Side-chain swaps in a minibinder for a halobacterial CBS-domain protein

The target was a putative signal-transduction protein from Halobacteria containing cAMP-binding and CBS domains, possibly represented here by one domain.

Target sequence: MQVAQVMSSPVVTVTLDATLREAVRSMLERRVGSVVVLDTGPISIVTRSDALWGTYQDGGSLADIAVTDVMSRDLVMTTEQTSITTALDTMKQHEVKKLPVRDGMELVGIITMTDIAEHHPEVVHEVRNRISRKGDWSD

Starting binder: SKKLRIVNVFLDDKPDSPWNSRSSEEKKELLEELVKKIEDIAKKYGGKLLEVKYQDEDQVFFYIYLESEEGKEAIKAAVKEFNKKVN

Predicted structure:
């Protein structure tokens, strides 16, 4: 089974100059657990956990925290043709639960550990073990 | 925020892609041309190329100080042209 069969589209995005408040608003309004940060191309991802962690560390208002203050400098991605097993291994290796998906030069979707669990019941036990051990409560 | 610009350029790393069919030397020359072009655009519009980061053989990040919106659009156009050339 390939990433294309389980990924979500379209991708919810914010721009590089967005505040964390704007990112959180998009997550709430679009009912997603993450947003991809764009400038010229996709440059990072911000999750619910990143927002909580960033707010905790900053101590201030969501409106006063830039997405650049909470996003990572690395963007781990996968492709539509990648197997979901490989995508899961990539998530484990990089300690992430979500991967933006590209088709050649284009951002085309996002795949999550939850999406994999819903489409592959045989991996549900394995996914639950990984989630428990990471301690991440969002997604 | 308005001063920092970040560009992520995807390199199609599929085994039979136009990009991957090129020699290592051709890839290097194309990337050096892109780096030079982005640096020249940044300078032209009063900015500076701060860092180039190669990631996972399929992504090149450019970190650019640039306040000019015209400069931002010129960089986007240069990336689009590069993408057409190599893919």
């Amino acid at each position: 089974m390939q990433v294309a069969q389980v990924m979500s589209s379209p991708v919810v995005t914010v721009t590089l100059d967005a505040t964390l408040r704007e990112a959180v608003r998009s997550m709430l309004e679009r009912r997603v657990g993450s947003v991809v940060v764009l400038d010229t191309g996709p440059i990072s991802i911000v999750t619910r956990s990143d927002a909580l962690w960033g707010t905790y560390q900053d101590g201030g208002s969501l409106a006063d925290i830039a997405v650049t203050d909470v996003m990572s400098r690395d963007l781990v991605m996968t492709t539509e043709q990648t197997s979901i097993t490989t995508a899961l291994d990539t998530m484990k290796q990089h300690e992430v639960k979500k991967l933006p998906v590209r088709d050649g030069m284009e951002l085309v979707g996002i795949i999550t550990m939850t999406d994999i669990a819903e489409h592959h019941p045989e991996v549900v036990h394995e996914v639950r073990n990984r989630i428990s051990r990471k301690g991440d409560w969002s997604d | 925020s308005k001063k920092l610009r970040i560009v992520n350029v995807f390199l199609d790393d599929k085994p039979d892609s136009p990009w991957n069919s090129r020699s290592s030397e051709e890839k290097k020359e194309l990337l050096e041309e892109l780096v030079k072009k982005i640096e020249d655009i940044a300078k032209k519009y009063g900015g500076k190329l701060l860092e180039v980061k190669y990631q996972d053989e399929d992504q090149v990040f450019f970190y650019i100080y640039l306040e000019s919106e015209e400069g931002k659009e010129a960089i986007k156009a240069a990336v689009k042209e590069f993408n057409k050339k190599v893919n």

All structures and binding effects described here were computed, and none was measured.

Candidate 1. Phe61Leu changed a residue on the binder's third strand that lay against the target's Ile43. The swap was predicted to diminish binding sharply. No reliable bound arrangement emerged, which suggested that the smaller leucine could not replace the broad aromatic ring as a hydrophobic partner for Ile43.

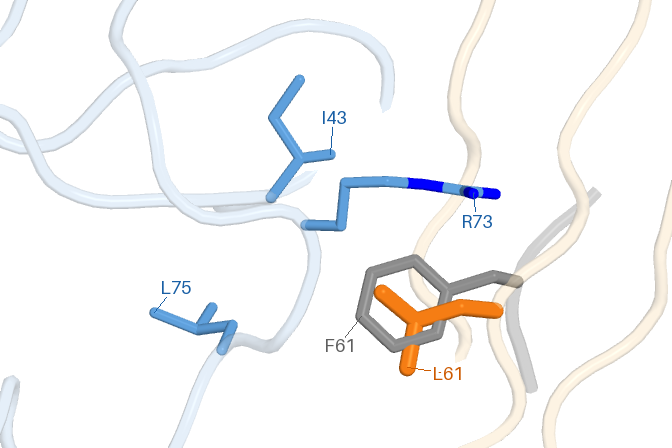
Phe61Leu near the target's Ile43, Arg73 and Leu75, with the old side chain gray, the new one orange and target residues blue. In every panel, a dashed line is a polar contact in that particular model; a bond that most other predictions lack is treated as absent in the text.

Candidate 2. Val7Asn altered the binder's first strand, where valine rested on the target's Thr40. It came out far behind the starting design in the prediction, and its placement on the target was uncertain. Both neighboring binder residues made backbone hydrogen bonds with Thr40, and asparagine, which is polar and poorly suited to strands, may have unsettled that pairing.

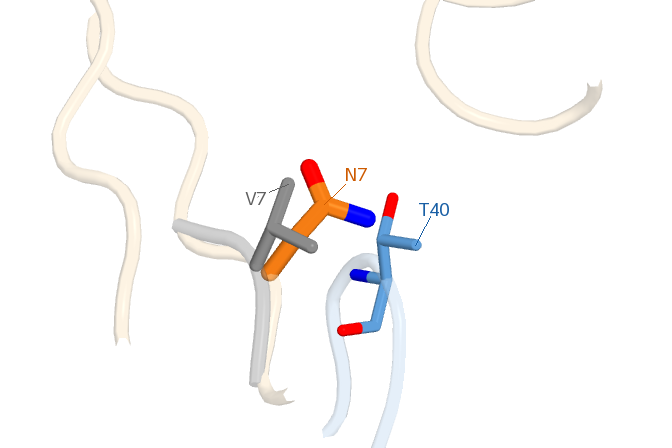
Val7Asn beside the target's Thr40, with the variant laid onto the earlier design's pose.

Candidate 3. Asp58Gly replaced a third-strand aspartate that formed a salt bridge with the target's Arg102. Predicted binding fell steeply. Glycine only grazed Arg102, and the binder's Ile6 lost its contact with the target's Leu16 and its hydrogen bonds to Asp39 and Thr40. Although the binder's Asp12 and Lys14 reached the target's Met105 and Asp103, respectively, removing the charge pair and adding flexibility appeared to cost more.

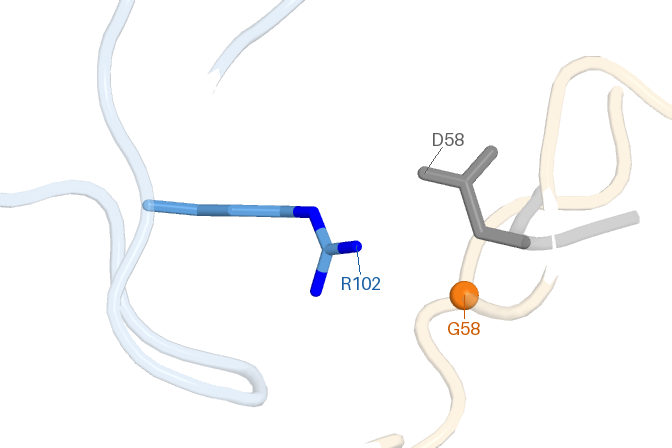
Asp58Gly next to the target's Arg102.

Candidate 4. In Ser1Lys/Ile6Leu, the original serine had only brushed the target's Asp17, while the first-strand isoleucine lay against Leu16 and Ile43 and hydrogen-bonded to Asp39 and Thr40 through its backbone. The pair came out far behind in the prediction. No dependable complex was modelled. Losing a beta-branched residue from the paired strand was a plausible cause, but neither swap was tried alone.

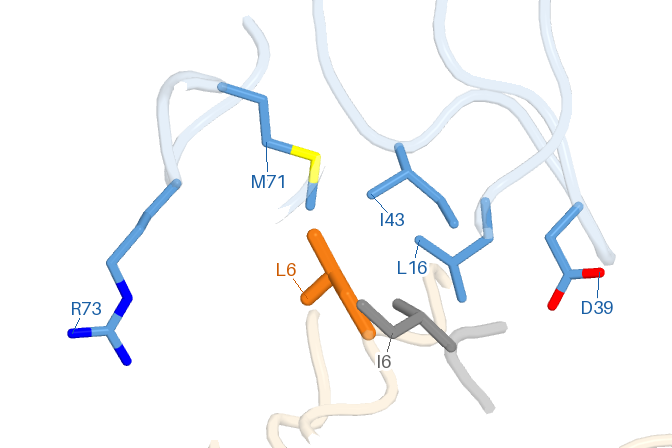
Ile6Leu among the target's Leu16, Asp39, Ile43, Met71 and Arg73.

Candidate 5. Asp13Trp/Lys53Asp changed a loop aspartate at the fringe of the target's Arg102 and a second-strand lysine that formed a salt bridge with Asp74. That lysine also hydrogen-bonded to the backbone of Arg73, despite their like charges. A large loss of binding was predicted, with no trustworthy placement. The new aspartate could have repelled the target's Asp74, though the bulky tryptophan might also have interfered.

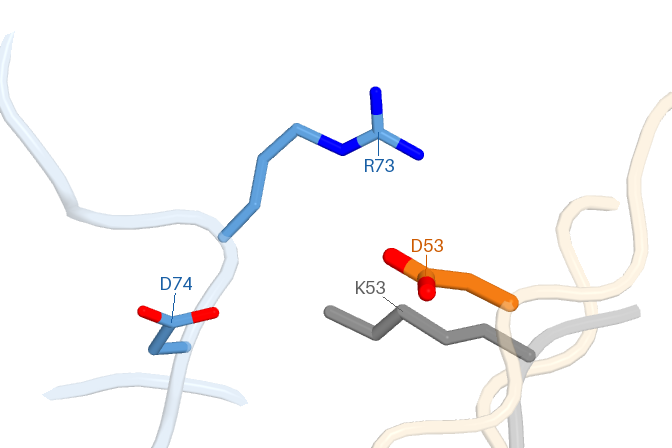
Lys53Asp by the target's Arg73 and Asp74.

Candidate 6. Gln55Ala/Gln59Tyr replaced glutamines on the second and third strands, both hydrogen-bonded to the backbone of the target's Leu75; Gln55 also leaned on Asp74. Together the swaps were predicted to diminish binding greatly. The model could not settle on a complex. Removing both amides may have left this stretch of target backbone without a partner, although the effects could not be separated.

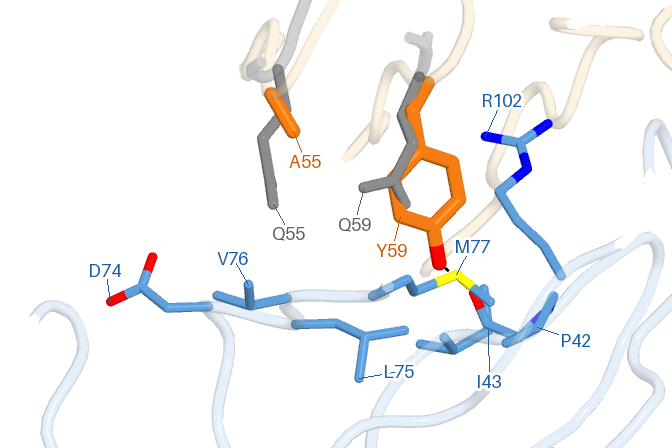
Gln55Ala/Gln59Tyr with the target's Asp74, Leu75, Val76 and surrounding residues.

Candidate 7. Gln55Phe changed only the second-strand glutamine that touched the target's Asp74 and hydrogen-bonded to Leu75. It was predicted to boost binding greatly and became the running best. Phenylalanine gave up the hydrogen bond but covered Asp74 and Val76, and burying the nonpolar valine probably outweighed that loss. Elsewhere, the binder's Arg5 formed a salt bridge with the target's Asp17, Phe10 reached Glu106, and the backbone of Leu11 hydrogen-bonded to Arg102.

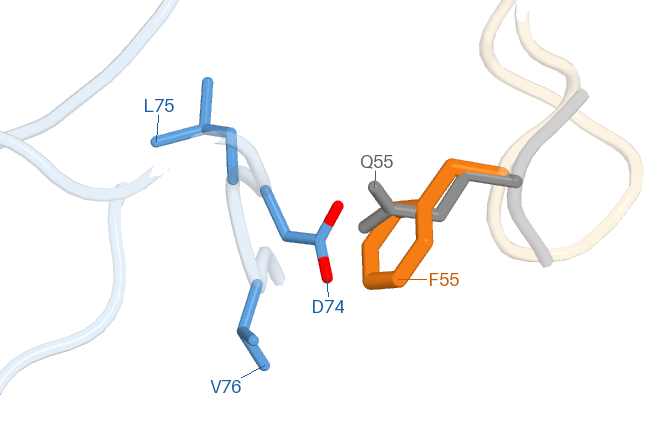
Gln55Phe alongside the target's Asp74, Leu75 and Val76.

Candidate 8. Val7Ala/Ile64Tyr changed the valine resting on the target's Thr40 and a third-strand isoleucine with no steady target contact. The candidate came out ahead of candidate 7 in the prediction and became the running best, carrying all three swaps forward. Alanine still touched Thr40, tyrosine just reached it, and the binder's Lys3 gained a salt bridge with the target's Asp17. The smaller residue may have eased the fit around Thr40, but neither swap could be credited alone.

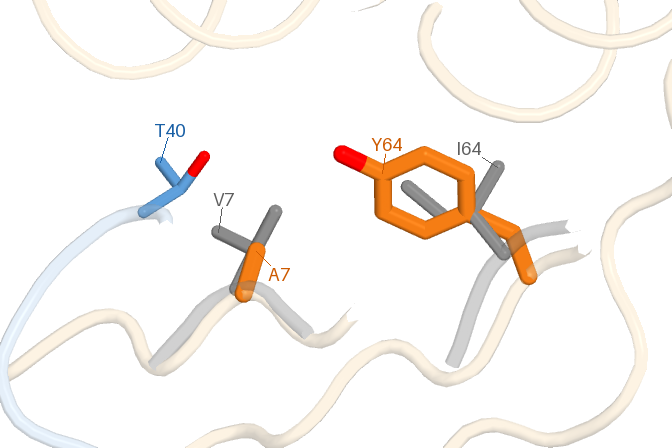
Val7Ala/Ile64Tyr around the target's Thr40.

Candidate 9. Leu11Ala/Asn83Asp altered a loop leucine whose backbone hydrogen-bonded to the target's Arg102 and a second-helix asparagine that touched Met105. The prediction put it far behind the running best. Both contacts survived, and the binder's Phe10 and Phe61 gained contacts with Gly104 and Leu75, but its Asp12 and Lys14 slipped off the target's Asp103 to Met105 stretch. Leucine may have supported the binder's loop, or a negative charge may have been unwelcome beside methionine.

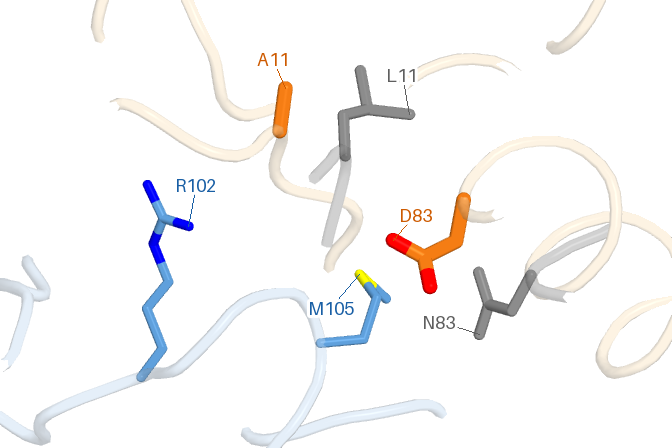
Leu11Ala/Asn83Asp near the target's Arg102 and Met105.

Candidate 10. Ala7Asn/Phe10Lys changed two first-strand residues: the alanine against the target's Thr40 and the phenylalanine nestled among Pro42, Met77, Arg102, Met105 and Glu106. Binding was predicted to diminish drastically, and no convincing complex remained. Asparagine at position 7 had already been damaging by itself. Lysine probably added to the trouble by bringing positive charge into a largely nonpolar site next to Arg102.

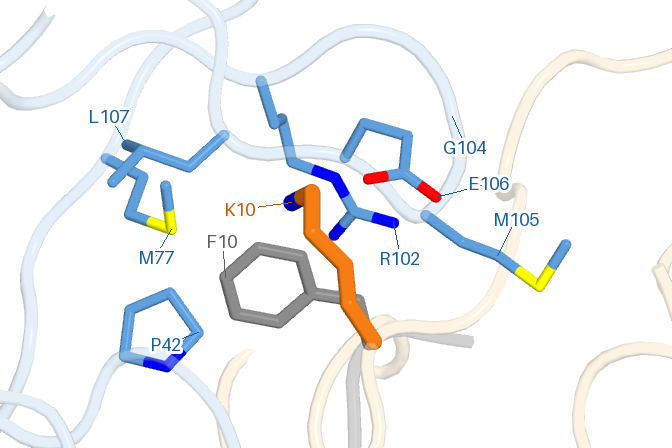
Phe10Lys amid the target's Pro42, Met77, Arg102, Met105 and Glu106, with the variant laid onto the earlier design's pose.

Candidate 11. Phe55Gln/Asn83Tyr replaced the ring over the target's Asp74 and Val76 and the helix asparagine beside Met105. It came out about level with the running best in the prediction and was not kept. Glutamine traded Val76 for the Leu75 hydrogen bond, tyrosine spanned Gly104 and Met105, and the binder's Lys80 also reached Met105. These gains may have balanced the losses, which included the binder's Arg5 link to Asp17, Asn8 contact with Ile43 and Leu11 bond to Arg102.

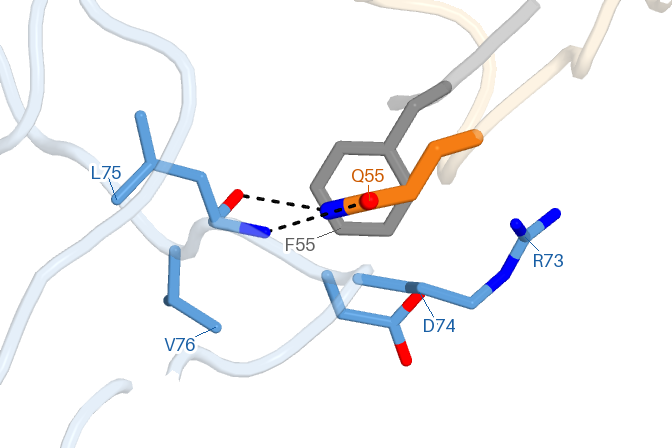
Phe55Gln near the target's Arg73, Asp74, Leu75 and Val76.

Candidate 12. Phe55Gln alone removed the ring from the target's Asp74 and Val76. This swap was predicted to diminish binding. Glutamine again touched Asp74 and hydrogen-bonded to Leu75, while the binder's Asn8, Leu11 and Asp12 lost their respective contacts with Ile43, Arg102 and Met105. The result supported the value of covering Val76 and hinted that Tyr83 had compensated in candidate 11.

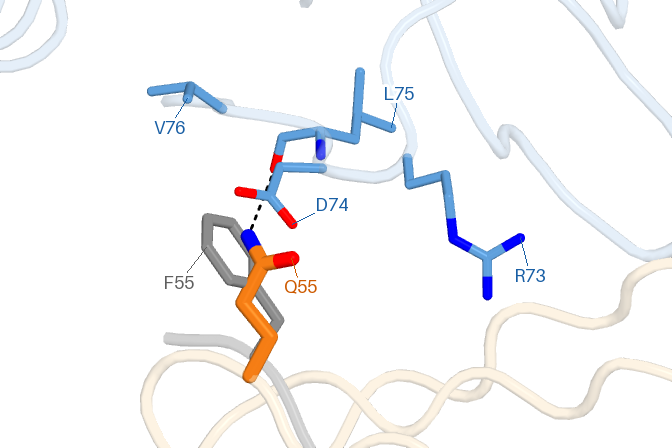
Phe55Gln beside the target's Asp74, Leu75 and Val76.

Candidate 13. Lys53Arg/Phe55Gln changed the lysine engaging the target's Arg73 and Asp74 along with the phenylalanine over Asp74 and Val76. Predicted binding was essentially unchanged, so the running best stood. Arginine kept the lysine's interactions and also lay against Arg73, while glutamine behaved as before. The binder's Val79 reached Met105, though its loop at Leu11, Asp12 and Lys14 lost contacts. Given candidate 12, arginine's larger contact surface seemed to offset the missing ring.

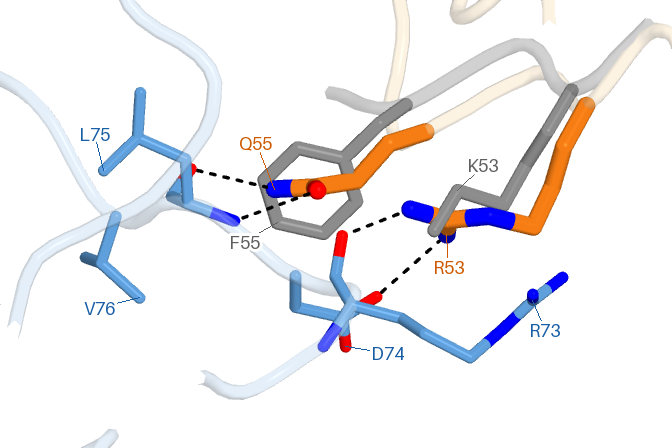
Lys53Arg/Phe55Gln along the target's Arg73, Asp74, Leu75 and Val76.

Candidate 14. Asn83Tyr alone enlarged the helix residue touching the target's Met105. It finished roughly even with the running best in the prediction and was not carried forward. Tyrosine contacted Gly104 and Met105, and the binder's Lys80 joined it at Met105, but Arg5, Asn8 and Leu11 lost the same contacts as in candidate 11. The contacts did not explain why tyrosine seemed to help only when Phe55 was absent.

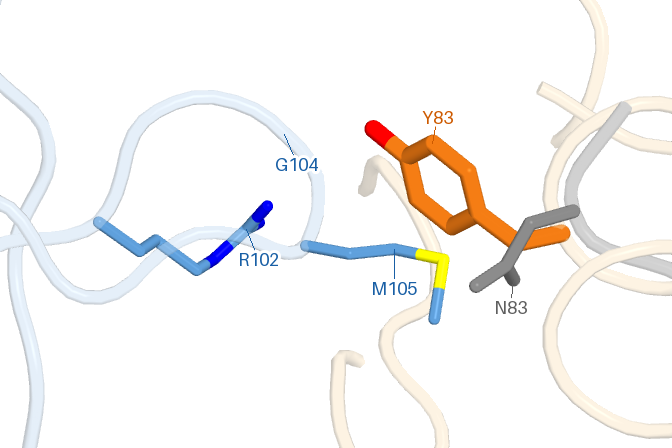
Asn83Tyr by the target's Arg102, Gly104 and Met105, with the old binder laid onto the new pose.

Candidate 15. Leu11Phe/Asp58Gly altered two binder residues that engaged the target's Arg102, through a backbone hydrogen bond and a salt bridge, respectively. The candidate came out far behind in the prediction, without a reliable bound position. Glycine at position 58 had been costly alone and could have accounted for this, leaving the effect of Phe11 unknown.

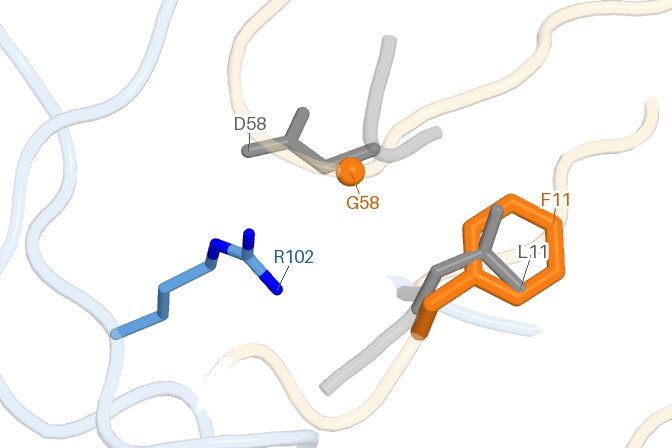
Leu11Phe/Asp58Gly around the target's Arg102.

Candidate 16. Asp13Asn/Phe55Leu changed a loop aspartate that skimmed the target's Thr79 and Arg102 and the ring covering Asp74 and Val76. The prediction placed it behind the running best. Asparagine made no lasting contact, and leucine kept Val76 but not Asp74. The binder's Phe61 reached Leu75, while Asn8, Asp12 and Lys14 lost contacts. Leucine may have covered too little surface, although the loss of Asp13's charge could also have mattered.

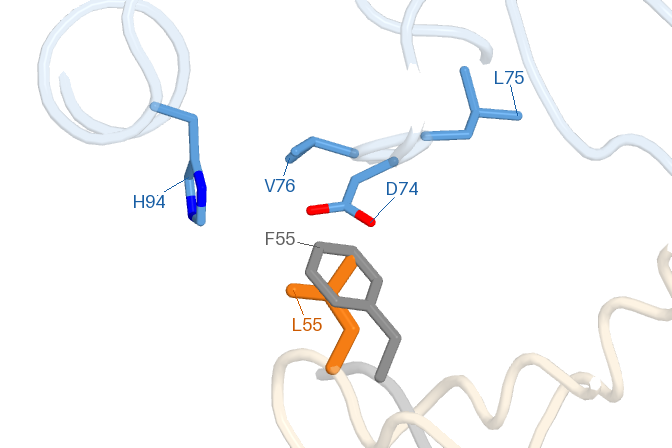
Phe55Leu near the target's Asp74, Leu75, Val76 and His94.

Candidate 17. Phe10Tyr/Leu11Lys changed the ring seated among the target's Pro42, Met77, Arg102, Met105 and Glu106 and the leucine whose backbone bonded to Arg102. The swaps were predicted to diminish binding severely. With no credible complex to inspect, the cause stayed open: the tyrosine hydroxyl may have crowded the site, or the lysine may have been repelled by Arg102.

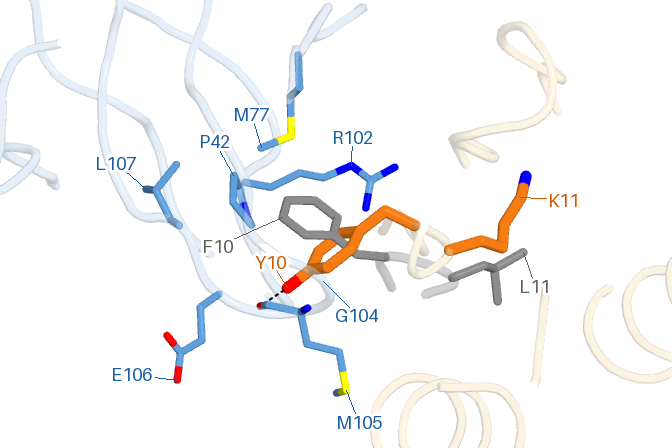
Phe10Tyr/Leu11Lys among the target's Pro42, Met77, Arg102, Met105 and neighboring residues.

The best design overall was candidate 8, carrying Val7Ala/Gln55Phe/Ile64Tyr. It came out far ahead of the start in the prediction, with a confidently modelled interface.

Final binder: SKKLRIANVFLDDKPDSPWNSRSSEEKKELLEELVKKIEDIAKKYGGKLLEVKYFDEDQVFFYYYLESEEGKEAIKAAVKEFNKKVN

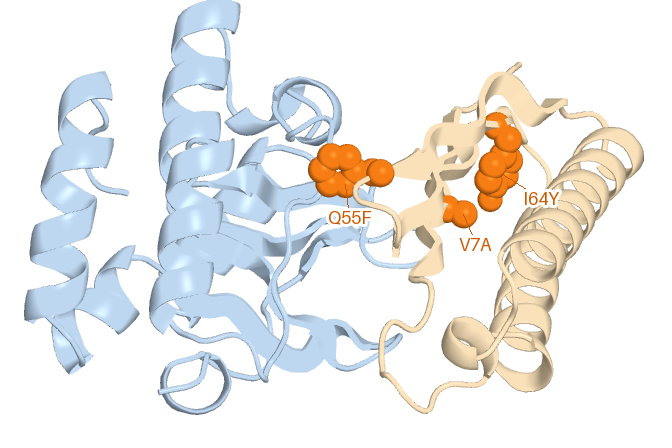
The final complex, with the target pale blue, the binder pale orange and the side chains that differ from the start as orange spheres.

The predictions favored a binder whose first strand paired with the target around Thr40 through Ile6 and Asn8, with a small nonpolar residue between them. They favored phenylalanine at binder position 55, over the target's Asp74 and Val76, and at position 61, against Ile43. Phe10 filled the site by the target's Pro42, Met77 and Met105, though it was never changed alone.

Around these contacts, the predictions favored an acidic residue at binder position 58 for the target's Arg102, and apparently lysine or arginine at 53 for Asp74. The best design also paired Lys3 and Arg5 with the target's Asp17, and Gln59 with the Leu75 backbone. Position 83 accepted asparagine or tyrosine beside Met105.

The clearest things to avoid, by prediction, were asparagine at binder position 7, glycine at 58 and leucine at 61. On the weaker evidence of paired swaps, the predictions also favored leaving Ile6, Phe10 and Leu11 intact and keeping negative charge away from position 53.